# Shaping a minibinder for an Acidaminococcus DUF1492 protein

The target, a DUF1492 domain-containing protein from Acidaminococcus: MKQEMTGRALLEEVKHARQHLNVLKDELREQRSMLDGIRAIVYDGIHVSGGVSRDVADGIDALERKKLEICNEWVRLVNKRAQVQALIARMTKQEHKDLLIERYINCKRWEDVSRAMNYDQRWLFRLHEKAIKEFEKICNENTP

The starting minibinder, 71 residues long: MTDKEEARKIVKRLKELEPYFPDELKEPVRKIVKVLEKYSYNEDEPDWPEGEYEFLFVLSDSIIEDAAAKQ

Computed backbone of the complex, before any changes:
Amino acid sequence: MKQEMTGRALLEEVKHARQHLNVLKDELREQRSMLDGIRAIVYDGIHVSGGVSRDVADGIDALERKKLEICNEWVRLVNKRAQVQALIARMTKQEHKDLLIERYINCKRWEDVSRAMNYDQRWLFRLHEKAIKEFEKICNENTP
Amino acid sequence: MTDKEEARKIVKRLKELEPYFPDELKEPVRKIVKVLEKYSYNEDEPDWPEGEYEFLFVLSDSIIEDAAAKQ
Repeated sequence: MKQEMTGRALLEEVKHARQHLNVLKDELREQRSMLDGIRAIVYDGIHVSGGVSRDVADGIDALERKKLEICNEWVRLVNKRAQVQALIARMTKQEHKDLLIERYINCKRWEDVSRAMNYDQRWLFRLHEKAIKEFEKICNENTP
Repeated sequence: MTDKEEARKIVKRLKELEPYFPDELKEPVRKIVKVLEKYSYNEDEPDWPEGEYEFLFVLSDSIIEDAAAKQ
């Protein structure tokens, strides 16, 4: 069976990418906060031998590697999401657009989408299948 | 201050400090600047989803602070 990226798979990837960006944000903040704590000790003029000086150097190296990794991943993920948003904007049925935005761009759980749009879950899943079909039609028309 | 105005401020600061970035970060940061410029100066670009700018601010502030310390 041939496996290719479908419109459905692209939508799922974008949702997971946004969730991953939130994790990366927290990791960067935690690494920076830890390094700032170590620097404050050194700034107070406390003489430290061996361990803390190496910890500062290791912390700086790790932070720079993490920033490089995050920068590259962010650019890739944001461009992919921008592609999806542009495709959604070309859809004509507003209910389909609203559903895909809530689920895949805003990353809402199905229970929250159901509540926001005031649909029961069975009707919502039928609407979702229709929205996916419209989205995939647009994806195929916009093939490079 | 709007998110587009905030993005413009970040772009200005990143460009000012670019000579002081580690070589490994220069190309990735230039790509970030390109994306931010497209968003901040193009009125046809839709607003980004809620929370996206917070991530950019955290990342940009961290990069900017390290570069400023190296001046």

The site is helical, with nonpolar target residues such as L21, L68, I70, C71 and W74 alongside charged ones such as R32, E64, K67 and R81. The binder meets it with helices 2 and 3 and adjoining loops. Every structure and outcome here is a computed prediction, not a laboratory measurement. Each candidate is built from, and compared with, the incumbent, the best design so far.

## 1. I32V

Problem: What does trimming a methyl group with I32V do in binder helix 2?

Solution: Predicted affinity is higher, and I32V is carried forward. Valine keeps isoleucine's contacts with target C71 and W74, while binder V35 now reaches target V75 and binder L36 reaches W74. The smaller side chain may let the helix settle closer.

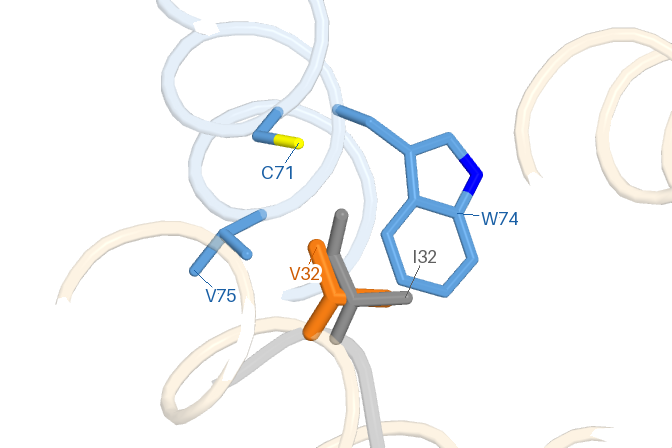
I32V beside target C71, W74 and V75, with the old side chain gray, the new one orange and target residues blue. In every panel, a dashed line is a polar contact in that particular model; the description keeps to bonds found in a majority of the models.

## 2. L56V

Problem: How does a shorter side chain, L56V, fare in helix 3?

Solution: The candidate scores above the incumbent and replaces it. Both residues rest against target W74, so the contacts alone do not explain the gain. Branching at the beta carbon, next to the backbone, may suit this spot.

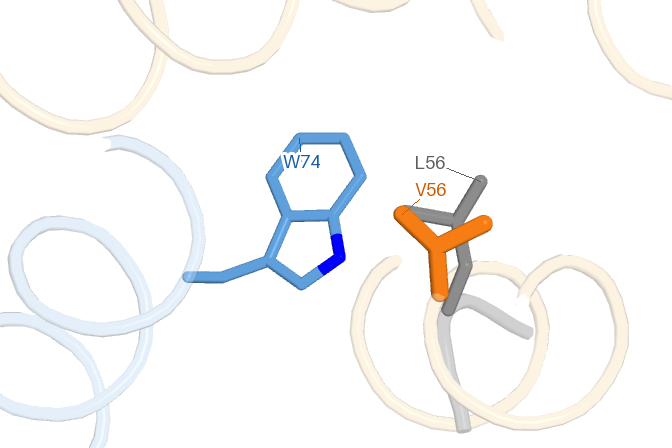
L56V beside target W74.

## 3. L59Q

Problem: What follows when L59Q puts an amide on helix 3?

Solution: Predicted binding is much weaker. Leucine lies against target I70 and C71, whereas the glutamine candidate cannot be placed reliably. A polar amide probably finds few hydrogen-bond partners on that nonpolar patch.

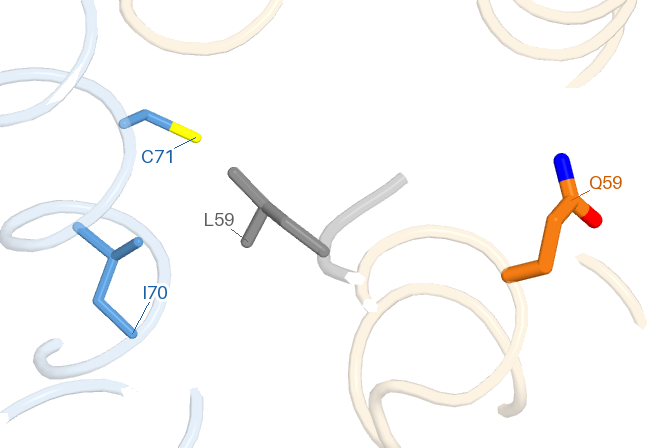
L59Q laid onto the earlier design's pose, with target I70 and C71.

## 4. V56W

Problem: How does the aromatic substitution V56W affect helix 3?

Solution: It is predicted to diminish binding sharply, so valine stays. Tryptophan touches target W74 just as valine does, but its double ring may be too bulky to fit comfortably.

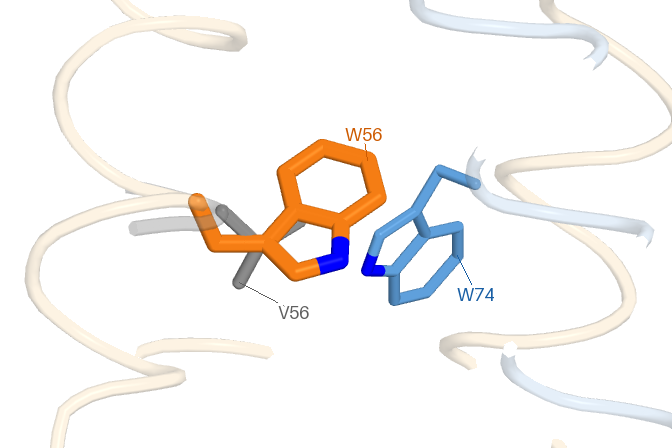
V56W next to target W74.

## 5. V32I

Problem: With valine now at binder position 56, what does the reversal V32I do?

Solution: Predicted affinity is far lower. Isoleucine still meets target C71 and W74, but binder V35 loses target V75 and binder L36 loses W74. New contacts from binder L59 and S62 to target K67 do not compensate. The extra methyl group seems to hold part of helix 2 away.

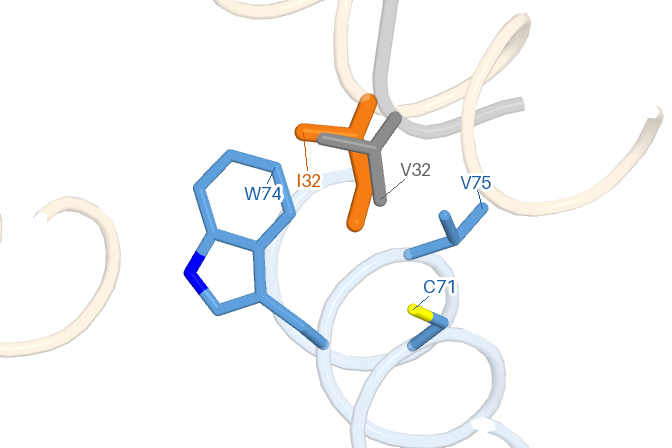
V32I with target C71, W74 and V75.

## 6. P22K

Problem: What comes of P22K, in the loop before helix 2?

Solution: Predicted binding is reduced. Lysine, like proline, touches target E64, but forms no salt bridge despite its opposite charge. Binder L59 also gains contact with target K67. Losing proline's restraint on the loop may be the cost.

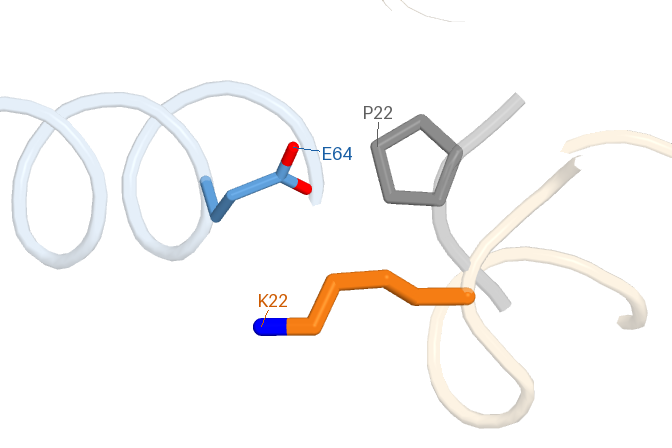
P22K beside target E64.

## 7. V32F and I63R

Problem: How do V32F in helix 2 and I63R in helix 3 fare together?

Solution: The pair scores far below the incumbent, and the binder sits differently. Phenylalanine keeps target C71 but loses W74. Arginine finds no stable partner, where isoleucine grazes target K67 and C71. Crowding or added charge could be responsible, but neither substitution is tested alone.

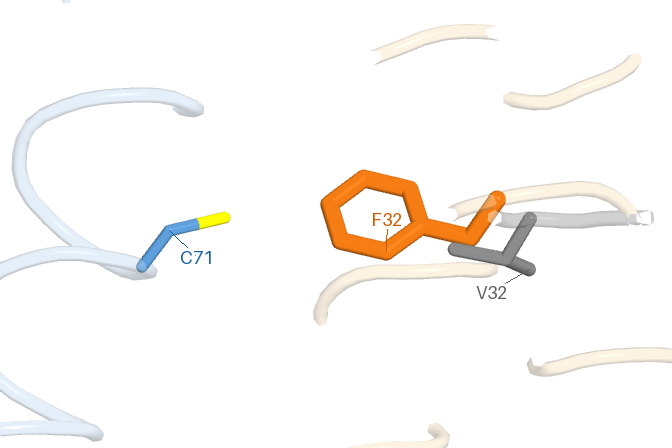
V32F and target C71, with the old binder laid onto the new pose.

## 8. P49G

Problem: What happens with P49G, in the loop between helices 2 and 3?

Solution: Predicted binding is weaker. Proline nestles against target R81 and I105, while glycine only brushes R81. Binder W48 gains contact with target V78 and R81, but binder E52 loses its hydrogen bond to target W74, and binder E24 nears the like-charged target E64. Proline may supply both surface and loop shape.

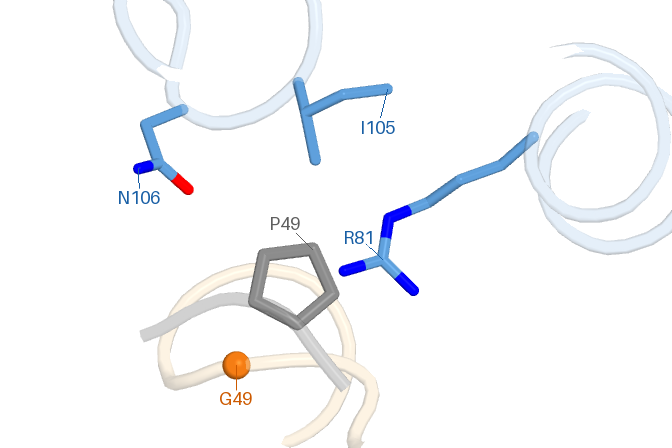
P49G with target R81, I105 and N106.

## 9. V32L

Problem: Where does leucine stand in helix 2, with V32L?

Solution: It scores below valine. Contacts with target C71 and W74 persist, but binder P22, L25 and P28 lose target E64, K67 and C71, respectively. Gains elsewhere, including a salt bridge from binder K70 to E64, fall short. Extra bulk here again appears to shift the helix.

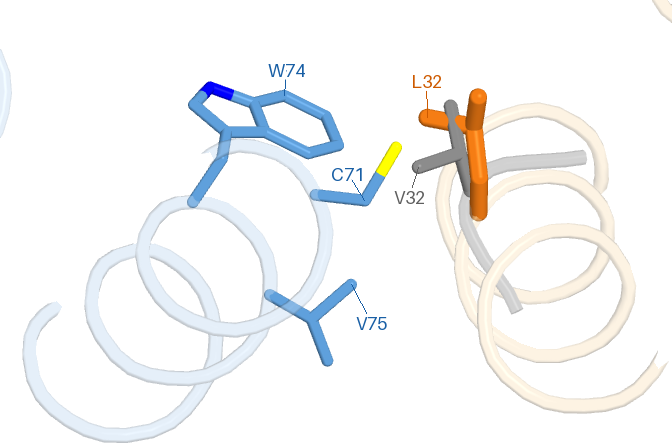
V32L among target C71, W74 and V75.

## 10. L36V

Problem: What does L36V do one turn further along helix 2?

Solution: Predicted binding is essentially unchanged, and the incumbent keeps leucine. Either side chain reaches target W74, suggesting some tolerance here. Added contacts from binder E52 to W74 and binder L59 to target K67 bring no clear benefit.

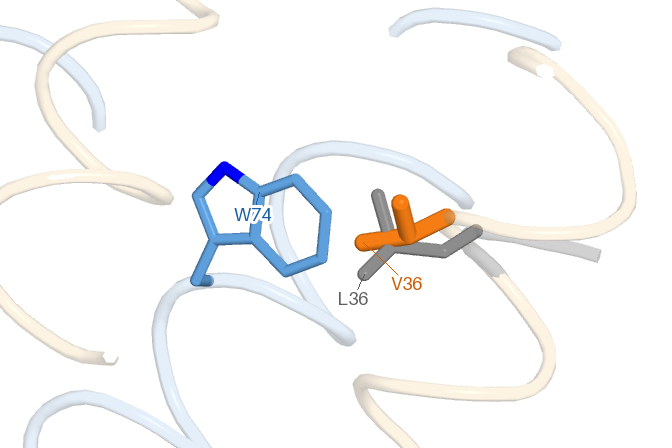
L36V beside target W74.

## 11. P49Q

Problem: How does glutamine compare with proline in the loop substitution P49Q?

Solution: Predicted affinity is much lower, although glutamine retains the contacts with target R81 and I105. Binder D66 approaches the like-charged target E64, and the hydrogen bond from binder E52 to target W74 disappears, as it does with glycine. That shared loss suggests proline's ring helps position the start of helix 3.

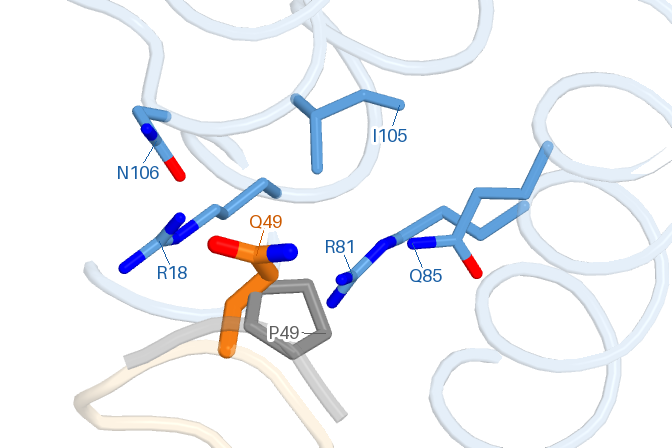
P49Q with target R18, R81, Q85, I105 and N106.

## 12. V35A and E50D

Problem: What results from shortening two side chains, with V35A in helix 2 and E50D in the following loop?

Solution: Together they are predicted to diminish binding. Alanine keeps target W74 but gives up V75 and V78. Binder D50 makes a backbone hydrogen bond to target R18, where E50 only skims target N106, and binder E24 nears the like-charged target E64. Lost nonpolar contact is a plausible cause, though the substitutions cannot be separated.

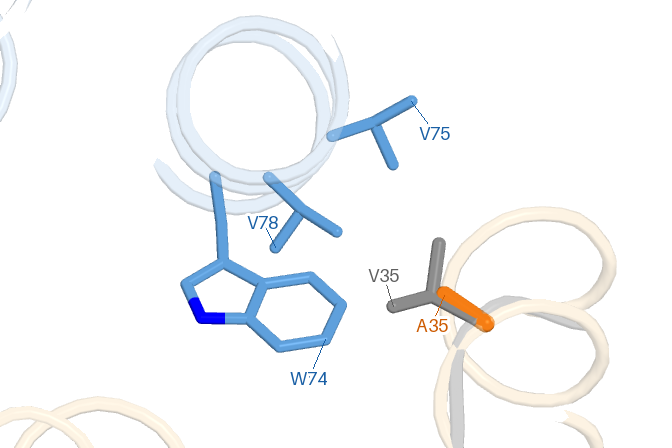
V35A with target W74, V75 and V78.

## 13. P28F

Problem: What does P28F, exchanging one ring for another in helix 2, bring?

Solution: Predicted binding is greatly reduced. Proline fits against target L68 and C71, while the phenylalanine candidate has no dependable placement. The larger ring may simply lack room.

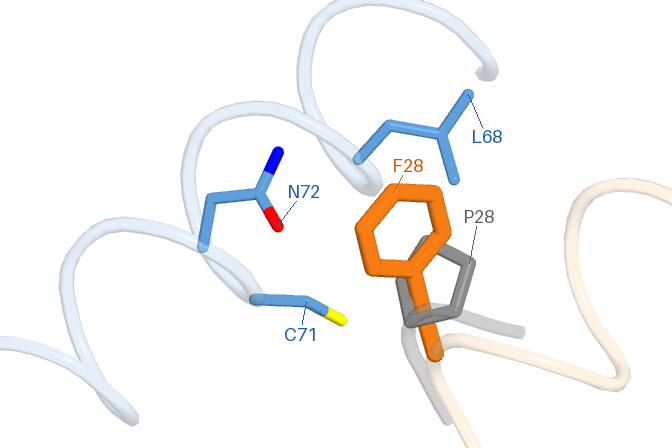
P28F with target L68, C71 and N72.

## 14. E50L

Problem: What is the effect of removing a loop charge with E50L?

Solution: Predicted affinity is lower. Glutamate's glancing contact with target N106 gives way to a backbone hydrogen bond to target R18, and binder L59 gains target K67. These contacts do not explain the drop. An acidic side chain may be preferable near the positive R18.

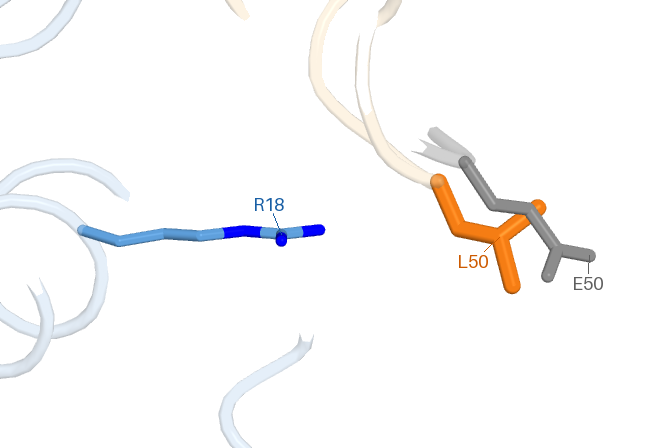
E50L beside target R18.

## 15. V56I and V58W

Problem: How does helix 3 fare with two larger side chains, V56I and V58W?

Solution: Predicted binding is much stronger, and this candidate becomes the incumbent. Isoleucine keeps valine's contact with target W74. Binder V58 has no consistent partner, but W58 lies against target K25 and L28, where its broad ring can cover leucine and the hydrocarbon stem of lysine. Binder W48 also gains target V78. This comparison alone cannot divide the credit.

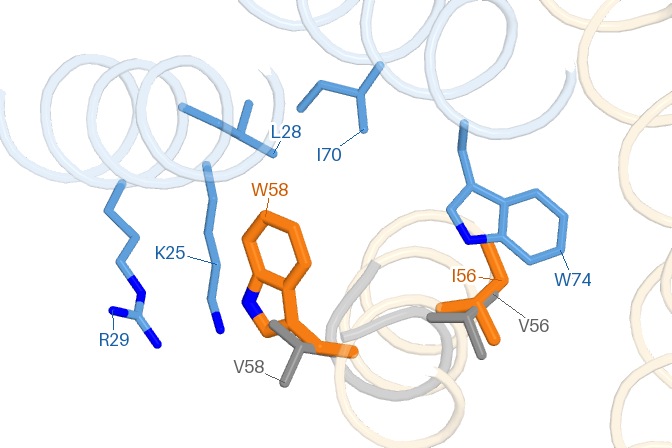
V58W and V56I with target K25, L28, R29, I70 and W74.

## 16. I56V

Problem: With binder W58 in place, what does I56V do?

Solution: Predicted affinity is about the same, so the incumbent keeps isoleucine. Both residues meet target W74, and binder L36 loses its contact with that ring at no evident cost. Since the advantage survives with valine restored, V58W appears to account for the preceding gain.

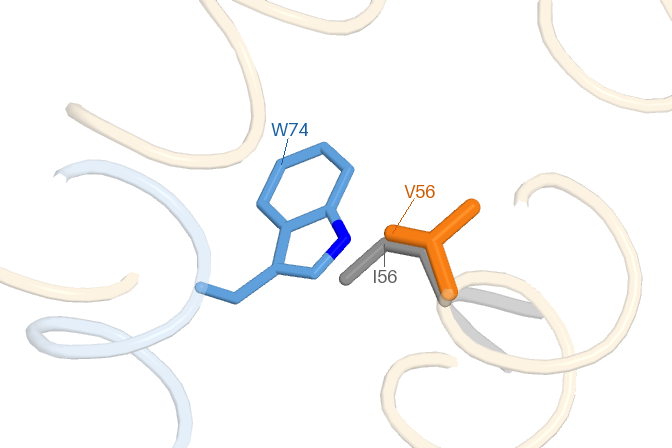
I56V beside target W74.

## The resulting design

The best design carries I32V, L56I and V58W. It scores far above the start, and its interface is predicted with confidence.

Its sequence: MTDKEEARKIVKRLKELEPYFPDELKEPVRKVVKVLEKYSYNEDEPDWPEGEYEFIFWLSDSIIEDAAAKQ

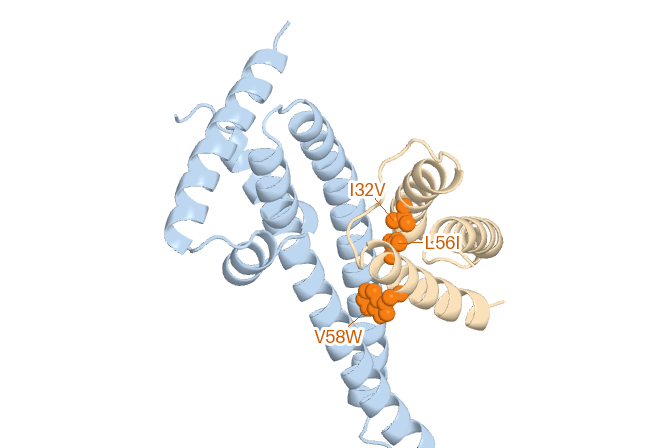
The whole final complex, with the target pale blue, the binder pale orange and side chains that differ from the start as orange spheres.

## What this target wants

The predictions favor a closely fitted nonpolar surface around target W74, formed by binder V32, V35, L36, W48, F55 and I56. Position 32 does best with valine, position 56 with beta-branched valine or isoleucine, and position 36 accepts leucine or valine. They also favor leucine at binder position 59, against target I70 and C71, and tryptophan at 58, reaching target K25 and L28.

Polar contacts complete the modelled interface, though none is substituted directly. Binder E52 pairs with target R18 and R81 and hydrogen-bonds to W74, binder S62 hydrogen-bonds to target R32, and binder D66 pairs with target R32 and K67.

In the binder, the predictions disfavor replacing the prolines at 22, 28 and 49, enlarging V32, or placing leucine at 50, tryptophan at 56 or glutamine at 59. Extra bulk appears to pay where it reaches uncovered target surface, and to cost where the fit is already close.